An acidic protein surface poses a chemical problem: its carboxylates are well served by water, and a binder must repay the cost of displacing it. The site considered here, on the phage gp6-like head-tail connector protein, mixed glutamates and aspartates with scattered nonpolar side chains.

Target sequence: MITLADAKAHLRVEDSAEDTLISGYIDAATEHIEGRVGWRLREPTELTWRLYSNGSDQLWLHQPIGADDVLEVRDSSGDEVDAGDYVSRGYYLLRTDGYRWPLGHAFEVDVVAGYVAGSGRSDLMQACRIIVADLYEQRQDLAQTMAGEGIQPLGQVDRILSRYERVRV

Starting helical minibinder: SREKIQKAIDDVVAYLRENFAPKFEEKDFERALRRVVKLARIMAERYPDPEAFAAKAEKYKKGGARRYMESYKERVKRR

Co-folded model of the target and the binder:
């Protein structure tokens, strides 16, 4: 989600002695945010989504996908939908040929989803920094009393992520 | 460099021509190849470091690219 350099700057760590450990915290924080938001936030990859039409001209996607990142759409018979018949509006594919997506039909959509570290949404990157700092401080507090005080900065994380948690399904 | 990125794409294309082109009619193979090349170019834009891209392309060549071609072959057989 964030670069190692970004995490180290946030933690005020200048040497490389803990780079592998901090990278592990970045991975854990990223996976946590993915689980709560339902988006792929890790490095870009090809995914295939099986999406069901509600009968409108909008086929809703699991997360925002740019027009260049939609690779292929296939109907329930496995036949390709012509790329000229739709356009991505981010959160959905808009049918452009005067037709609607047939109600109840499944469509397979191949996309490139995910973000190069440091290129994602600013609010999700901030949530990632907060979680990384929490994980790092808990490790350092083994001899301190802060271990029992909970994770007060996670209230900010919950406020950030609540904007994405409309429906869990 | 761009030359190393293009060579990595060309290597994927050459692999697919050698291993899959004989299994398809020409139009079907070229359609499938265009889809694979589209993905490769998107990924080249996202991973501009030639070494990182070349490593991903090599892994993709015998993994995801092969699986796409096999899946596409099954779709063509059903037509």
């Amino acid at each position: 989600m964030i670069t190692l350099a970004d995490a180290k700057a946030h933690l005020r760590v200048e040497d490389s002695a803990e780079d592998t450990l901090i990278s592990g915290y970045i991975d854990a924080a990223t996976e946590h945010i993915e689980g709560r938001v339902g988006w792929r936030l890790r490095e870009p990859t090809e995914l295939t989504w099986r999406l069901y039409s509600n009968g409108s001209d909008q086929l809703w996607l699991h997360q925002p996908i740019g027009a260049d990142d939609v690779l292929e759409v296939r109907d329930s018979s496995g036949d390709e939908v012509d790329a000229g018949d739709y356009v991505s509006r981010g959160y959905y594919l808009l049918r452009t040929d005067g037709y609607r997506w047939p109600l109840g039909h499944a469509f397979e959509v191949d996309v490139v989803a995910g973000y190069v570290a440091g290129s994602g949404r600013s609010d999700l990157m901030q949530a990632c920094r907060i979680i990384v700092a929490d994980l790092y401080e808990q490790r350092q507090d083994l001899a301190q009393t802060m271990a029992g005080e909970g994770i007060q900065p996670l209230g900010q994380v919950d406020r950030i992520l609540s904007r994405y948690e409309r429906v869990r399904v | 460099s761009r030359e190393k990125i293009q060579k990595a794409i060309d290597d994927v294309v050459a692999y697919l021509r050698e291993n899959f082109a004989p299994k398809f009619e020409e139009k079907d193979f070229e359609r499938a190849l265009r889809r694979v090349v589209k993905l490769a170019r998107i990924m080249a834009e996202r991973y501009p470091d030639p070494e990182a891209f070349a490593a991903k392309a090599e892994k993709y060549k015998k993994g995801g690219a092969r699986r796409y071609m096999e899946s596409y072959k099954e779709r063509v057989k059903r037509r």

All structures and changes in binding were computed, and none was measured at the bench. Each trial altered the template, the best design so far. Changed residues always belong to the binder, and their contact partners to the target.

## Trial 1: positions 38 and 39

Lys38Leu and Leu39Ile altered neighbors on helix 2. Both original residues touched target Leu71; the lysine also hydrogen-bonded to the Val70 backbone, and the leucine met Glu46. Calculations indicated that the pair strongly disfavored complex formation. No reliable pose emerged. Losing the hydrogen-bond donor may have mattered, as may branching near the backbone at 39.

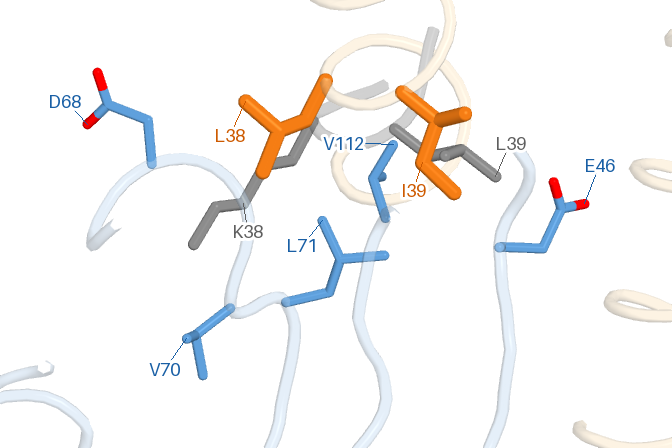
Lys38Leu and Leu39Ile near Val70 and Leu71, with old side chains gray, new ones orange and target residues blue. Here and below, any dashes link polar atoms that lie close in one sampled model; the discussion ignores those that don't recur across predictions.

## Trial 2: positions 31 and 75

Arg31Lys changed a partner of target Glu72 and Glu80, and Arg75Gln a helix 3 residue that paired with Glu72 beside Arg74. With these changes, binding would probably be severely compromised. Lys31 only grazed its partners, Gln75 held no lasting contact, and binder Lys38 lost its backbone bond. Weaker charge pairing around Glu72 was a plausible cause.

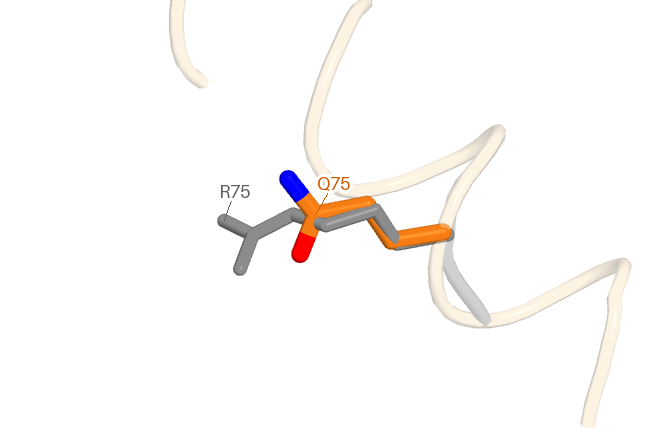
Arg75Gln, with the old binder laid onto the new pose and no target residue close enough to draw.

## Trial 3: positions 35 and 46

Arg35Phe replaced a side chain that formed salt bridges with target Glu46, Glu72 and Asp110 and lay against Leu71. Arg46Glu replaced one touching Pro44 and paired with Asp69. The prediction: a much worse binder. Its placement was uncertain, but a ring cannot balance clustered carboxylates, and glutamate would be expected to repel Asp69.

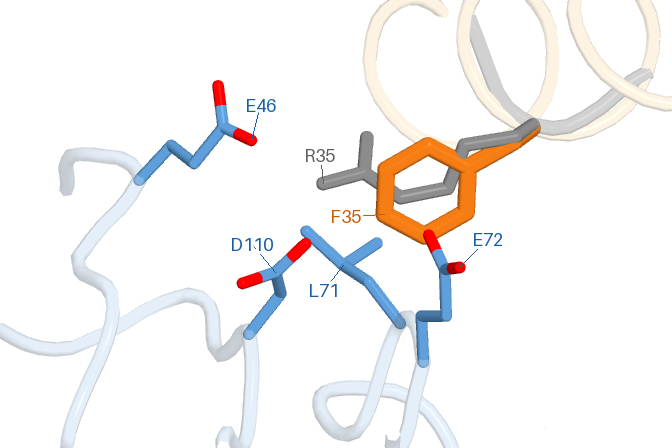
Arg35Phe laid onto the earlier pose, near Glu46, Glu72 and Asp110.

## Trial 4: positions 31, 35, 42 and 75

Arg31His, Arg35His and Arg75Gln replaced the arginines around target Glu72, while Ile42Val shortened a contact with Val112. Next to the template, this variant was predicted to bind far worse, with no dependable pose. Histidine, short and mostly neutral, probably could not stand in for arginine.

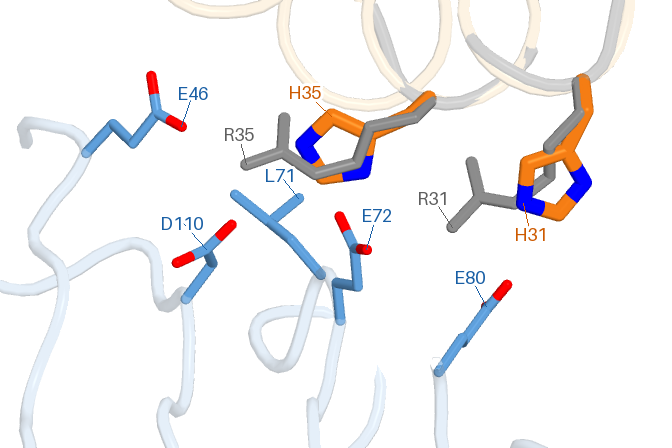
Arg31His and Arg35His laid onto the earlier pose, near Glu72, Glu80 and Asp110.

## Trial 5: positions 35 and 47

Arg35Met changed the partner of the acidic cluster, and Tyr47Leu a loop residue hydrogen-bonded to the target's Pro44 backbone. Modelled binding was judged far worse than the template's. The binder found no settled position. Methionine mimics arginine's nonpolar stem without its charge, and leucine lacks tyrosine's hydroxyl; either loss could have counted.

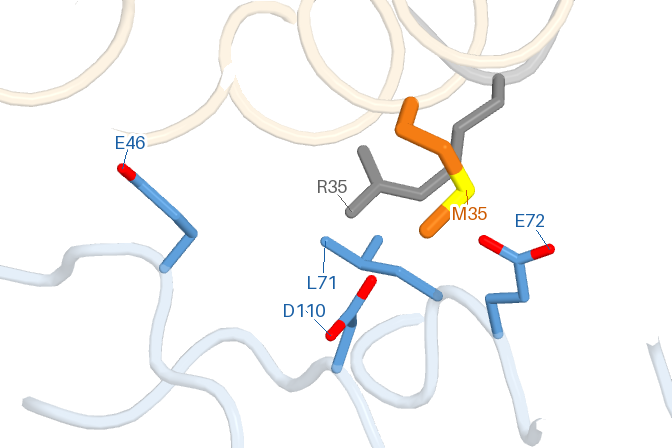
Arg35Met near Glu46, Leu71, Glu72 and Asp110.

## Trial 6: positions 31, 35, 42 and 46

Arg31Glu, Arg35Leu and Arg46Glu replaced helix 2 partners of the target's acids, and Ile42His a residue resting on Val112. Following these changes, the modelled complex was much less stable. No trustworthy arrangement appeared, most likely because acid now faced acid.

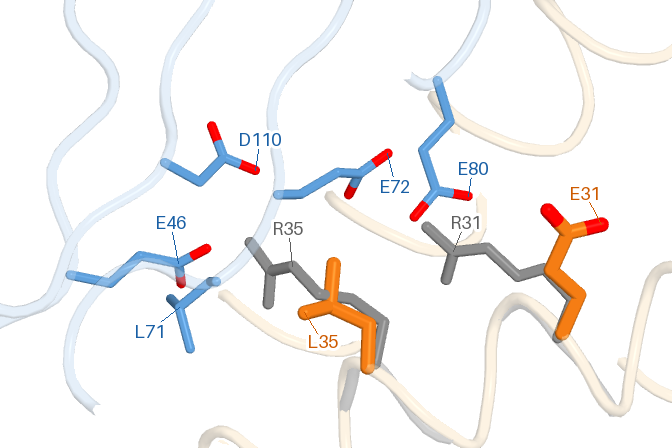
Arg31Glu and Arg35Leu laid onto the earlier pose, near Glu72, Glu80 and Asp110.

## Trial 7: positions 39 and 42

Leu39Gln and Ile42Leu altered residues lying on target Glu46 and Leu71, and on Val112, respectively. Calculations indicated that they strongly disfavored association. Gln39 retained only Leu71, and Leu42 touched Asp68 instead of Val112. The nonpolar patch was apparently less well covered, although no charge had changed.

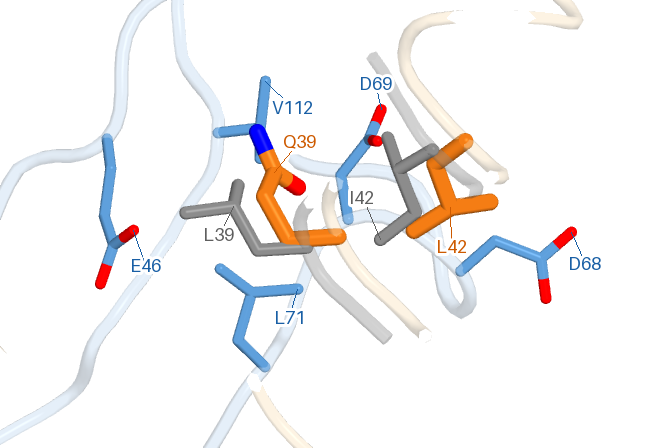
Leu39Gln and Ile42Leu near Asp68, Leu71 and Val112.

## Trial 8: positions 46 and 56

Arg46Lys changed the partner of target Pro44 and Asp69, and Lys56Val a helix 3 residue without steady contact. Binding would probably be about unchanged, and the template stayed. Lys46 kept both partners and added Val112, while Val56 made no lasting contact. Either flexible cation seemed adequate at 46.

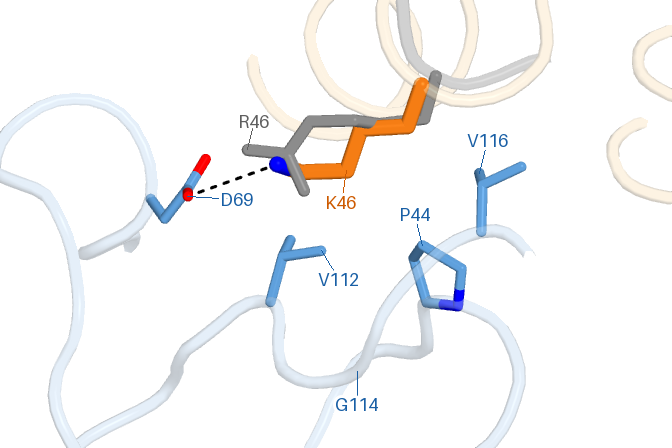
Arg46Lys near Pro44, Asp69 and Val112.

## Trial 9: positions 39, 42, 46 and 75

Leu39Ala and Ile42Thr altered the contacts with target Leu71 and Val112; Arg46Gln and Arg75Ile replaced partners of Asp69 and Glu72. The computed result: a far weaker binder, with no credible pose. Nonpolar bulk and positive charge were lost together, and either might explain it.

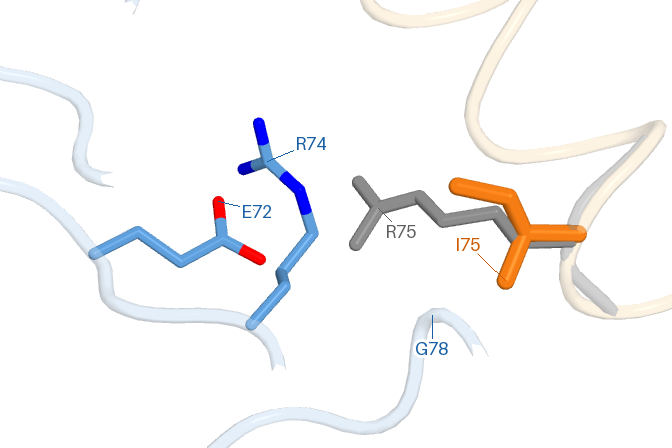
Arg75Ile laid onto the earlier pose, near Glu72, Arg74 and Gly78.

## Trial 10: positions 35, 38, 39 and 42

Arg35Lys, Lys38Val, Leu39Tyr and Ile42Met changed the helix 2 face covering target Leu71, Val112 and the acidic cluster. Beside the template, the variant was expected to bind much worse. It could not be placed with confidence. Lysine bridges acids less readily than arginine, and valine cannot donate a side-chain hydrogen bond, but neither effect was isolated.

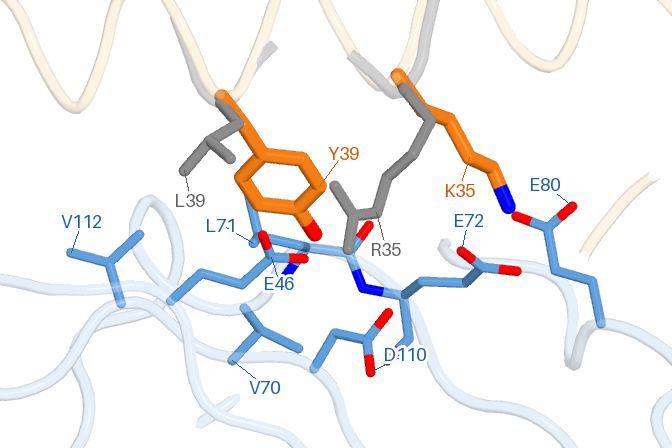
Arg35Lys and Leu39Tyr laid onto the earlier pose, near Glu46, Leu71 and Asp110.

## Trial 11: positions 39 and 42

Leu39Phe enlarged the residue on target Glu46 and Leu71, while Ile42Val trimmed the one on Val112. Predicted binding was judged better, and this variant became the template. Phe39 kept its partners and reached Val112, which Val42 still touched. Binder Met43 and Tyr47 settled against Pro44, the tyrosine also meeting Val116 but losing its backbone bond. The ring and its smaller neighbor may have fitted the patch better as a pair.

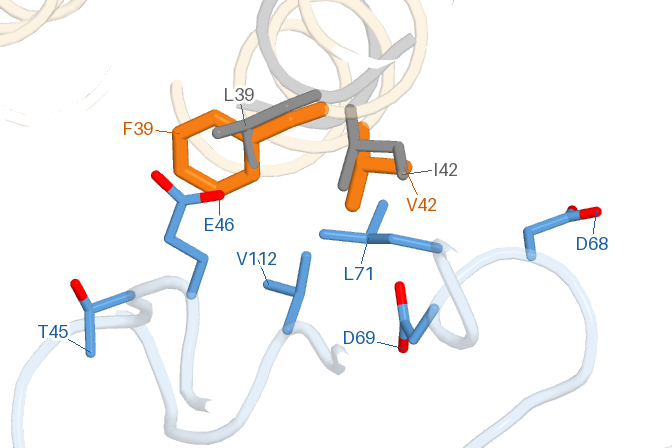
Leu39Phe and Ile42Val near Glu46, Leu71 and Val112.

## Trial 12: positions 46 and 58

Arg46Lys again changed the partner of target Pro44 and Asp69, now with Glu58Arg, at a helix 3 position lacking steady contact. Afterward the modelled complex was about equally stable, so neither was kept. Lys46 again added Val112, and Arg58 found no partner. Extra positive charge away from the interface seemed to offer little.

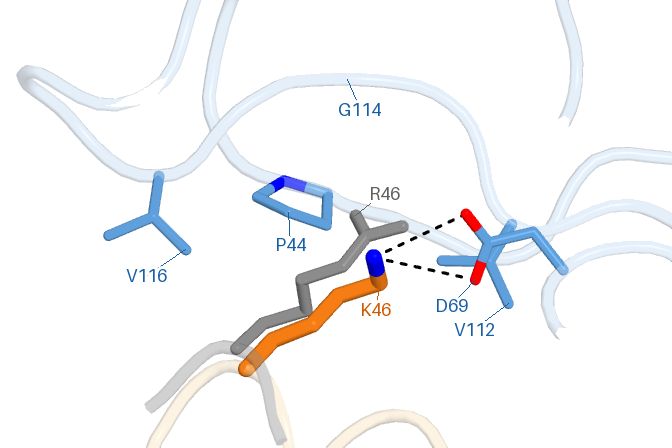
Arg46Lys beside Pro44, Asp69 and Val112.

## Trial 13: positions 16, 30, 46 and 52

Leu16Val, Glu30Gln and Ala52Arg, one on each helix, changed residues without steady target contact; Arg46Lys changed the partner of Pro44 and Asp69. Calculations indicated that the set favored complex formation, and all four entered the template. Arg52 formed a salt bridge with target Glu43, Lys46 behaved as before, and Val16 and Gln30 stayed out of contact. Since Arg46Lys had appeared in two neutral variants, the new bridge was the likeliest contributor, though it was never tested alone.

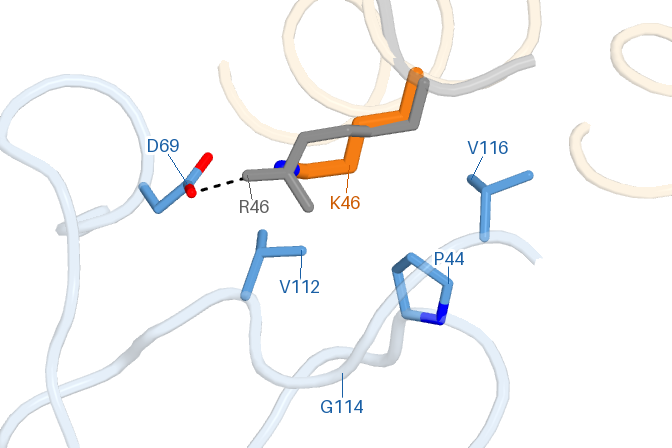
Arg46Lys with Pro44, Asp69 and Val112 nearby.

## Trial 14: positions 59 and 77

Lys59Ala and Lys77Arg changed helix 3 residues that held no steady target contact. Binding would probably be essentially unaffected, and the template stood. Neither replacement engaged the target, which presumably explained the indifference.

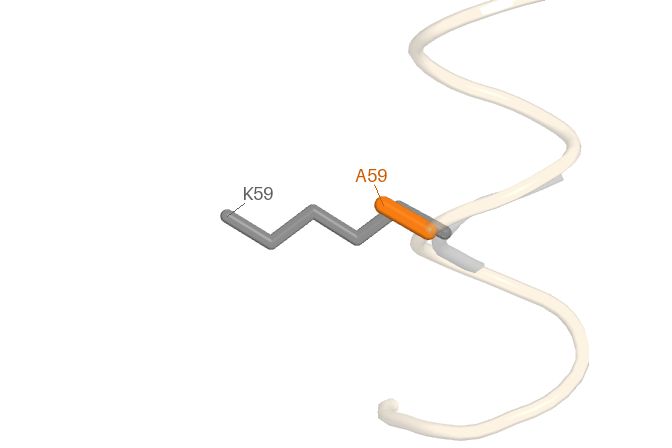
Lys59Ala, with no target residue close enough to draw.

## Trial 15: positions 31, 39, 46 and 52

Arg31Glu and Arg52Phe replaced partners of target Glu80 and Glu43. Phe39Leu and Lys46Arg restored the starting residues facing Leu71 and Asp69. The forecast: a far poorer binder, without a convincing pose. Both restored residues had been tolerated earlier, so suspicion fell mainly on the reversed and removed charges.

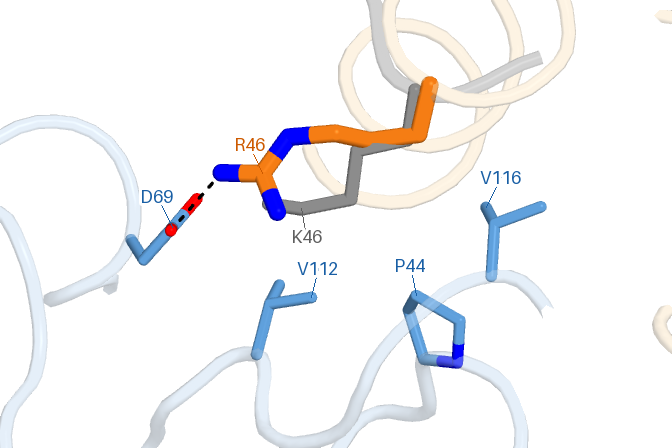
Lys46Arg near Pro44, Asp69 and Val112.

## Trial 16: positions 35, 38, 39 and 60

Arg35His, Lys38Met and Phe39Arg changed residues gathered around target Leu71, and Tyr60Glu one that skimmed Glu46. Relative to the template, predicted binding was far worse. The pose was unresolved. Probable liabilities included lost salt bridges, lost backbone hydrogen bonds and a charge placed over nonpolar surface.

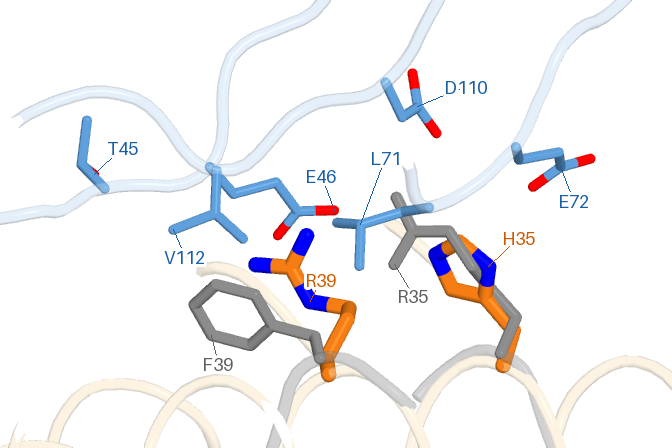
Arg35His and Phe39Arg laid onto the earlier pose, near Glu46, Leu71 and Val112.

## Trial 17: positions 39 and 42

Phe39Leu and Val42Arg changed residues that shared target Val112. Computed binding was judged much worse. Leu39 kept Glu46 and Leu71, while Arg42 touched Asp68 and paired with Asp69. Neither reached Val112, suggesting that a new salt bridge could not repay the lost packing.

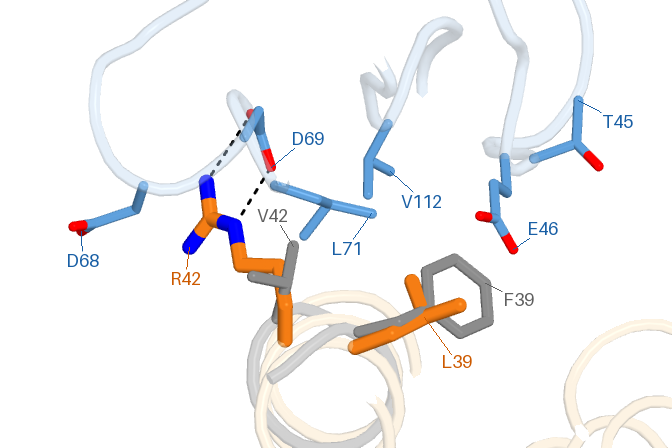
Phe39Leu and Val42Arg near Asp68, Asp69 and Val112.

## What the site favored

The best design came from trial 13 and was predicted to bind far better than the start, with a confidently modelled interface. It carried Leu16Val, Glu30Gln, Leu39Phe, Ile42Val, Arg46Lys and Ala52Arg.

Final sequence: SREKIQKAIDDVVAYVRENFAPKFEEKDFQRALRRVVKFARVMAEKYPDPERFAAKAEKYKKGGARRYMESYKERVKRR

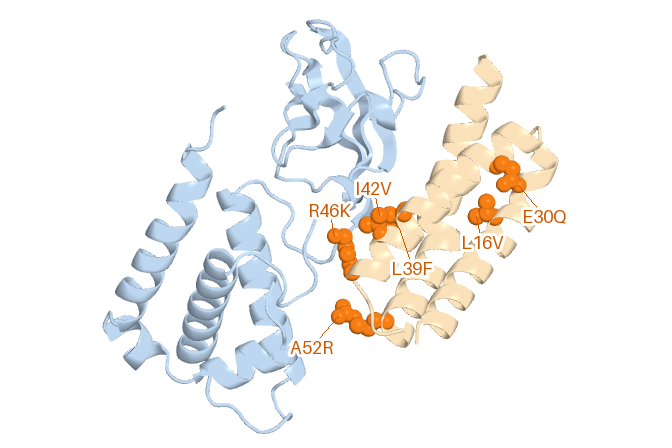
The final complex, target pale blue and binder pale orange, with side chains that differ from the start as orange spheres.

The predictions favored a nonpolar center ringed by cations, although changes always came in groups, leaving individual roles inferred. At the center, binder Phe39 and the compact Val42 covered target Leu71 and Val112, while Met43 and Tyr47 lay on Pro44. Around them, the models preferred arginine at 35 for Glu46, Glu72 and Asp110, at 31 for Glu80, at 75 for Glu72 and at 52 for Glu43. Lysine suited 38, bonding to the target backbone, either lysine or arginine served at 46, and binder Tyr68 hydrogen-bonded to Glu72.

The calculations argued against neutral or acidic replacements for these cations, against polar or charged residues at 39 and 42, and against any exchange that uncovered target Val112, even for another salt bridge.